Scientist: How does a helical minibinder grip a patch of β-strands and loops where greasy side chains lie among charged ones and backbone groups seek hydrogen bonds? That is the problem on this DUF961 domain-containing protein from Eubacteriales.

The target is: MKGLGQFRQFDWAGFSAGKAYQVVGVSDWLDRDTGKRLGKRVDVVITSDNTQYEHRNGEQFTNLYERLTFKIEGSAAVDVAIGDTVIPVDAVARCYGEYSNQLSIVCKGVQIVQPQQAMPKVKG

The starting binder is: NFILFKLLKNKKNRKKVYKLFKFYKKLGKQVYKDYKNGKIGSEKDMQKAIDHFFRLFEQQLKEIAKNQ

Colleague: It needs to cover nonpolar surface while leaving polar groups a partner or access to water. All structures and effects here are predictions, untested by experiment. Each step is compared with the parent, the best design up to that point.

Scientist: What does K26R do in the binder's helix 2?

Colleague: Computed binding is essentially unchanged. Neither positive side chain holds a lasting contact with the target. Binder L20 picks up contact with target I82, but the parent stays.

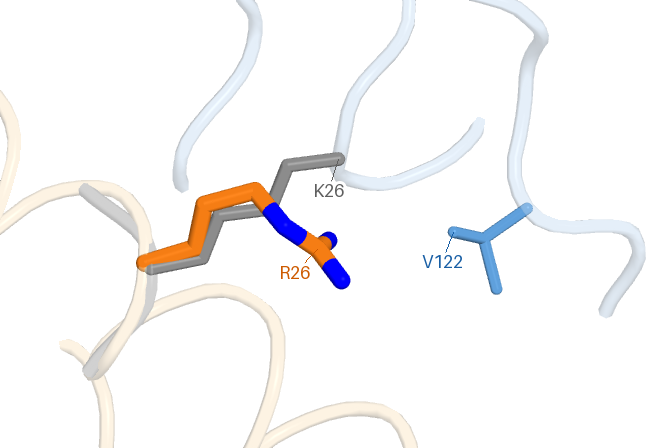
Binder swap K26R, with the old side chain gray, the new one orange and target V122 blue. These views use one predicted model apiece and draw its polar contacts as dashes; the text goes by what most predictions agree on, which may be fewer bonds.

Scientist: And F23L in helix 2, with H52I in helix 3?

Colleague: The pair is predicted to destabilize the complex and is dropped. Binder F23 lies against target Q22, V24, I82 and G83, while binder H52 grazes target R67. The variant cannot be placed reliably, so its contacts are unknown, and either swap could be responsible.

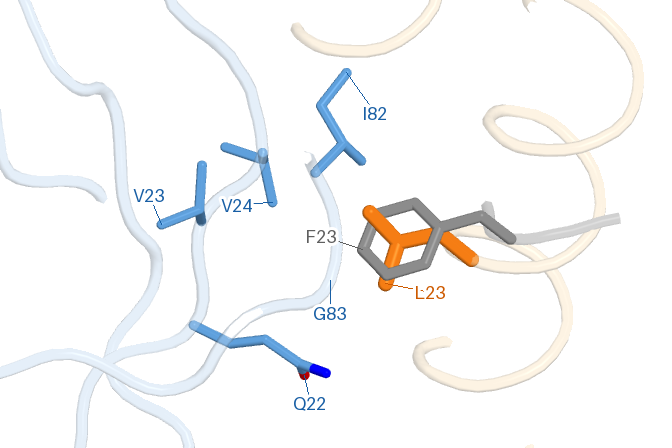
F23L with target Q22, V24, I82 and G83.

Scientist: What about V31I in helix 2?

Colleague: Computed binding holds level. Both side chains rest on target Y65, and the extra carbon brings no apparent benefit, so valine stays.

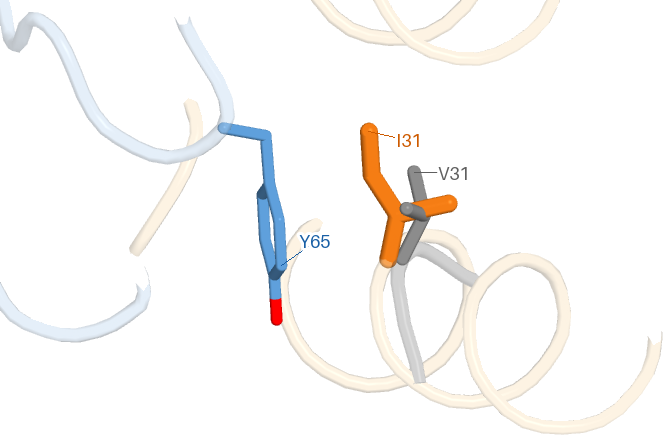
V31I with target Y65.

Scientist: Suppose that helix takes Q30N and D34M.

Colleague: Computed binding goes down, and neither is kept. Binder Q30 only brushes target Y65, but binder D34 hydrogen-bonds to it and also contacts target L64. Methionine cannot replace that carboxylate, a plausible cause, though the swaps come together and the new arrangement is uncertain.

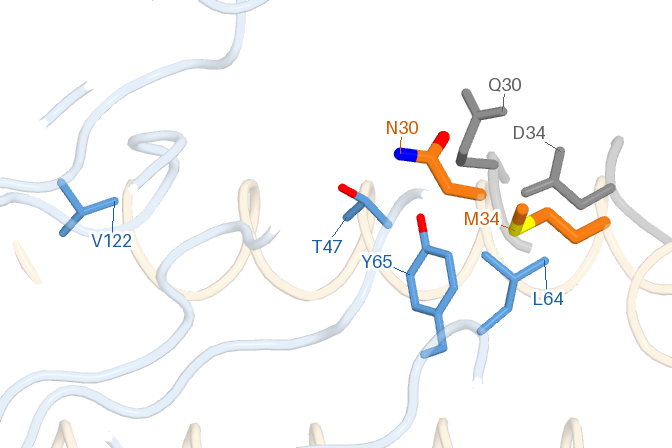
D34M and Q30N with target T47, L64 and Y65.

Scientist: How does L27W fare, also in helix 2?

Colleague: It is predicted to destabilize the complex severely, so leucine remains. Binder L27 lightly touches target Q22, V24, V45 and Y65. No dependable structure emerges with tryptophan, but light contact evidently need not mean room for a double ring.

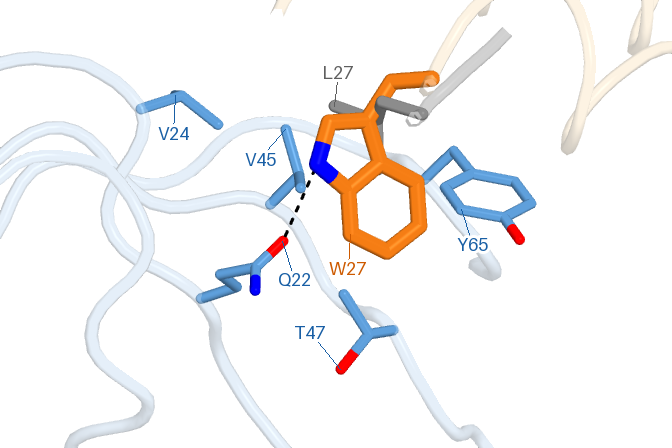
L27W with target Q22, V24, V45 and Y65.

Scientist: And F23M together with L27F?

Colleague: Computed binding falls, and the parent stands. This removes the ring lying on target V24 and I82 and adds one a helical turn along. The resulting contacts are unclear, but relocating the aromatic bulk does not appear to be an even trade.

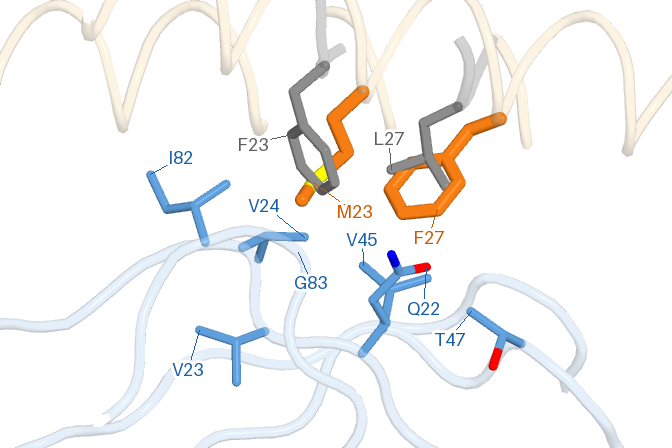
F23M and L27F with target Q22, V24, V45 and I82.

Scientist: What of L27S, with Q59M in helix 3?

Colleague: This step is predicted to destabilize the complex and is discarded. Serine removes most of leucine's nonpolar surface, while methionine replaces a glutamine that skims target D43 and R67. Either might matter, and the variant's placement is too uncertain to tell.

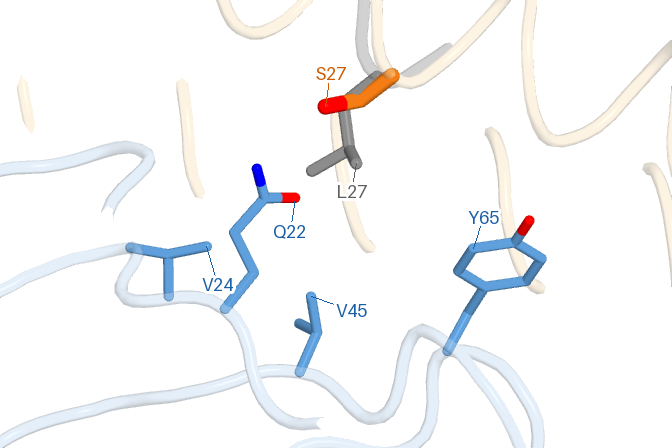
L27S with target Q22, V24, V45 and Y65.

Scientist: What happens with K39A, in the loop between those helices?

Colleague: Computed binding hardly moves, so the parent is retained. Lysine and alanine both just graze target T62 and L64, suggesting that the charge contributes little.

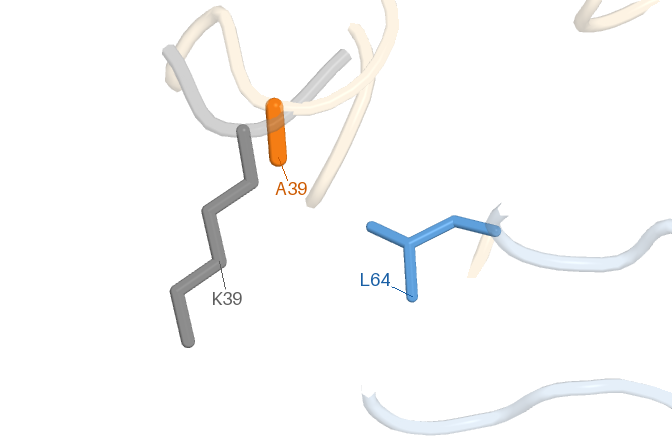
K39A with target L64.

Scientist: And Q30R in helix 2, with G41P in the loop?

Colleague: Computed binding goes up, and both enter the parent. Binder R30 trades glutamine's faint contact with target Y65 for a hydrogen bond to target Q22. Proline lightly reaches target Q60 and T62, where glycine has no lasting contact, and binder K39 settles against target L64. Arginine's reach or a stiffer loop could explain the gain.

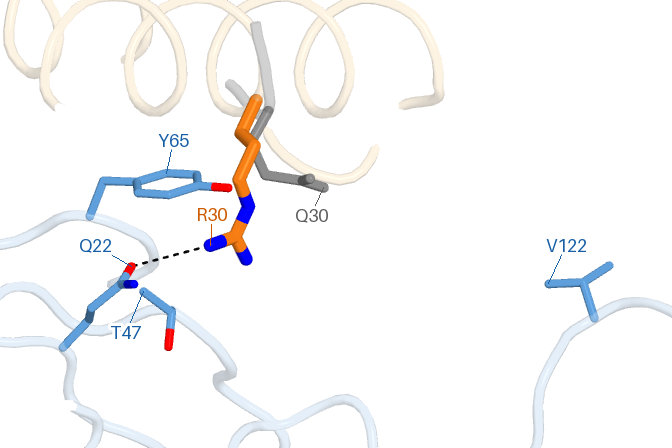
Q30R with target Q22, T47 and Y65.

Scientist: What does Q60L do in the binder's helix 3?

Colleague: It is predicted to destabilize the complex, so glutamine stays. Binder Q60 sits against target I82, whereas leucine only skims target V24 and I82. Extra hydrophobicity seems no substitute for fit.

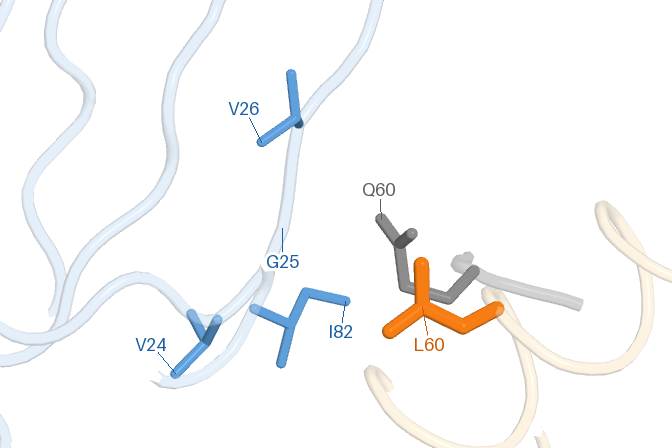
Binder Q60L with target V24, G25, V26 and I82.

Scientist: And L56A, a turn earlier?

Colleague: That swap is predicted to stabilize the complex and is carried forward. Leucine presses on target V24 and R67, while alanine just reaches that valine. Reduced contact does not explain a gain, though a smaller side chain might let the helix seat more comfortably.

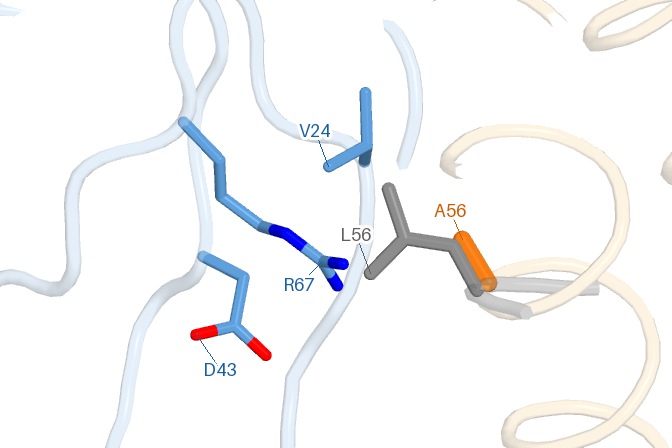
L56A with target V24, D43 and R67.

Scientist: How about Y24N in helix 2 and E63K in helix 3?

Colleague: Computed binding drops sharply, and both are rejected. Binder Y24 hydrogen-bonds to the backbone of target V24, but the shorter asparagine keeps no regular contact. Binder E63 brushes target V26 and S27, and lysine gains a hydrogen bond to that valine's backbone. The binder also shifts. Losing tyrosine may be the cost, but neither swap is isolated.

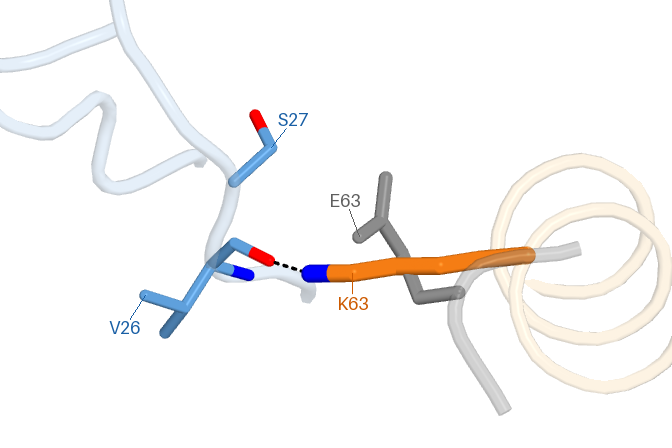
E63K with target V26 and S27.

Scientist: What follows from L27H, with F53I in helix 3?

Colleague: Together they are predicted to destabilize the complex greatly, leaving the parent in place. Binder L27 grazes target Q22 and V24, and binder F53 covers target V45 and Y65. The new contacts cannot be trusted, but adding polarity while removing a ring could disrupt this nonpolar patch.

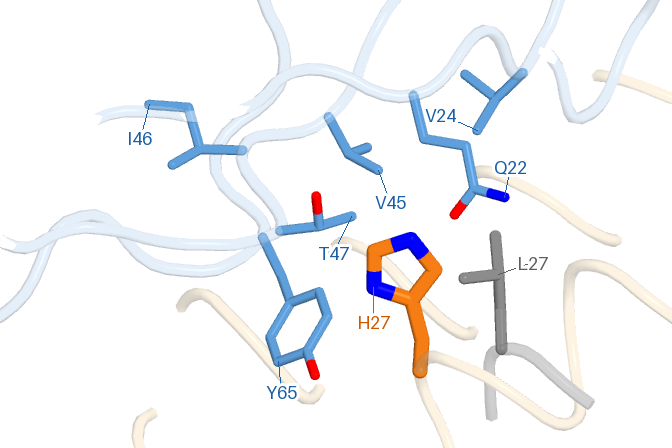
L27H overlaid on the parent's pose, with target Q22, V24, V45 and Y65.

Scientist: And I40V in the loop, with H52I?

Colleague: Computed binding rises, making this the parent. Binder position 40 still rests on target Y65, and position 52 on target R67, whose aliphatic stem may suit isoleucine. Binder A49 now fits against target Y65, and binder A56 against target V24, suggesting closer seating. Neither swap earns sole credit, but H52I's earlier pairing with F23L is no reason to rule it out.

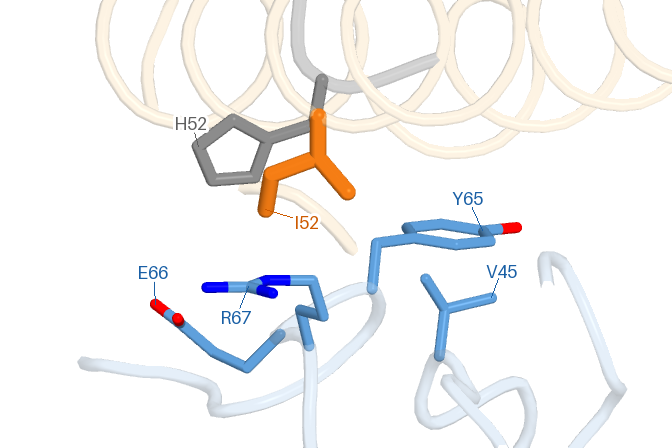
H52I with target V45, Y65, E66 and R67.

Scientist: What does F23L do alone?

Colleague: Computed binding goes down steeply, so phenylalanine is kept. Its ring spans target Q22, V24, I82 and G83, whereas the leucine variant finds no convincing placement. Here the loss belongs to one swap, probably because leucine lacks that broad, flat face.

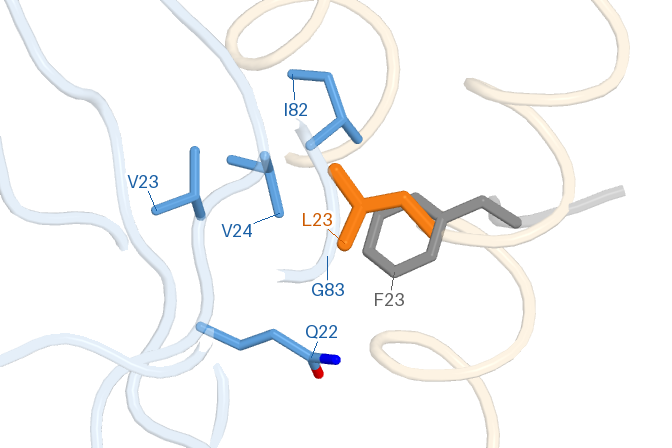
F23L overlaid on the parent's pose, with target Q22, V24, I82 and G83.

Scientist: And L20S in helix 2, with A49S in helix 3?

Colleague: They are predicted to destabilize the complex and are set aside. Binder S20 loses leucine's contact with target I82, while binder S49 still meets target Y65. Elsewhere, binder R30 loses a hydrogen bond to target Y65, and binder Q60 loses contact with target G25 and a hydrogen bond to the target's V26 backbone. The effect seems to spread beyond the swapped sites.

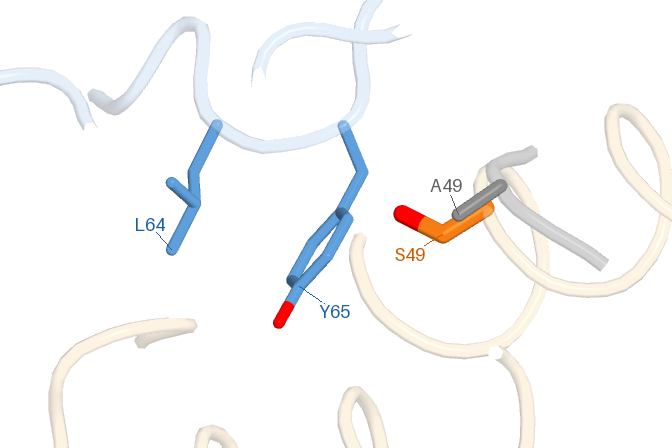
A49S with target L64 and Y65.

Scientist: What about F23L combined with F53L?

Colleague: Computed binding falls a long way, and the parent stands. The binder gives up one ring at target V24 and I82 and another at target V45 and Y65, with no reliable structure to show what replaces them. F23L is very costly alone, so the share due to F53L is unknown.

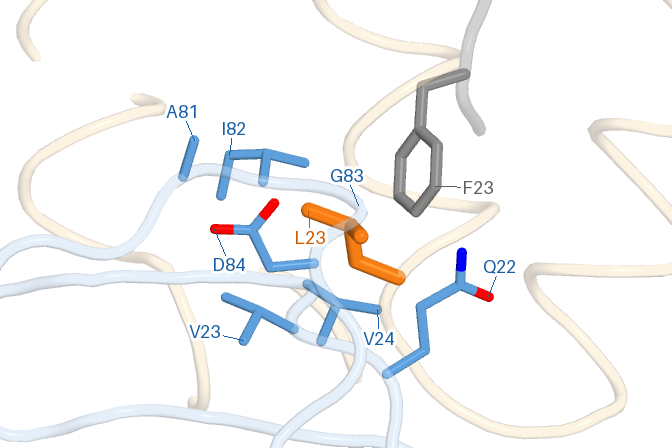
F23L superimposed on the parent's pose, with target Q22, V24, I82 and G83.

Scientist: Which design comes out best overall?

Colleague: The one carrying Q30R, I40V, G41P, H52I and L56A. Its computed binding is far above the starting design's, and its interface is predicted with confidence.

Its sequence is: NFILFKLLKNKKNRKKVYKLFKFYKKLGKRVYKDYKNGKVPSEKDMQKAIDIFFRAFEQQLKEIAKNQ

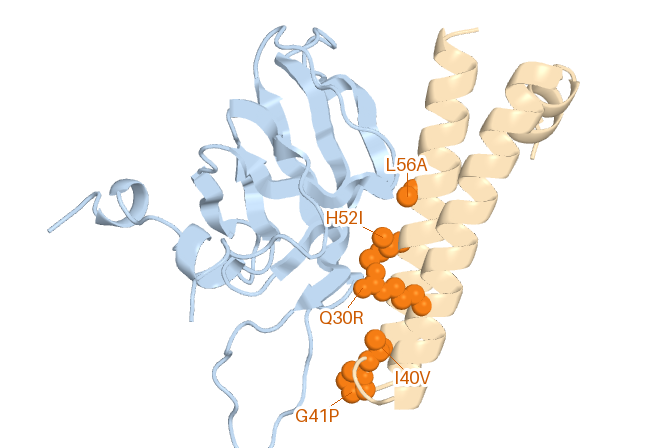
The final complex, with the target pale blue, the binder pale orange and side chains that differ from the start as orange spheres.

Scientist: So what does this target want from a binder?

Colleague: The predictions favor covering two patches. Around target V24 and I82, the clearest need is the aromatic ring of binder F23, accompanied by nonpolar L20, small A56 and Y24 with its hydrogen bond to the target backbone. Around target Y65, they favor nonpolar binder V31, V40, A49 and F53, plus hydrogen bonds from binder D34 and R30. That arginine also bonds to the backbone of target T47.

Further out, binder Q60 hydrogen-bonds to the backbone of target V26, binder I52 lies on target R67, and binder P41 meets target Q60 and T62. Binder K48 and K66 form salt bridges with target E66 and D28, respectively.

The predictions argue against leucine at binder positions 23, 56 and 60, and against tryptophan at 27. More tentatively, since the evidence comes from paired swaps, they disfavor the other replacements of binder L27 and giving up the hydrogen bonds of binder Y24 and D34.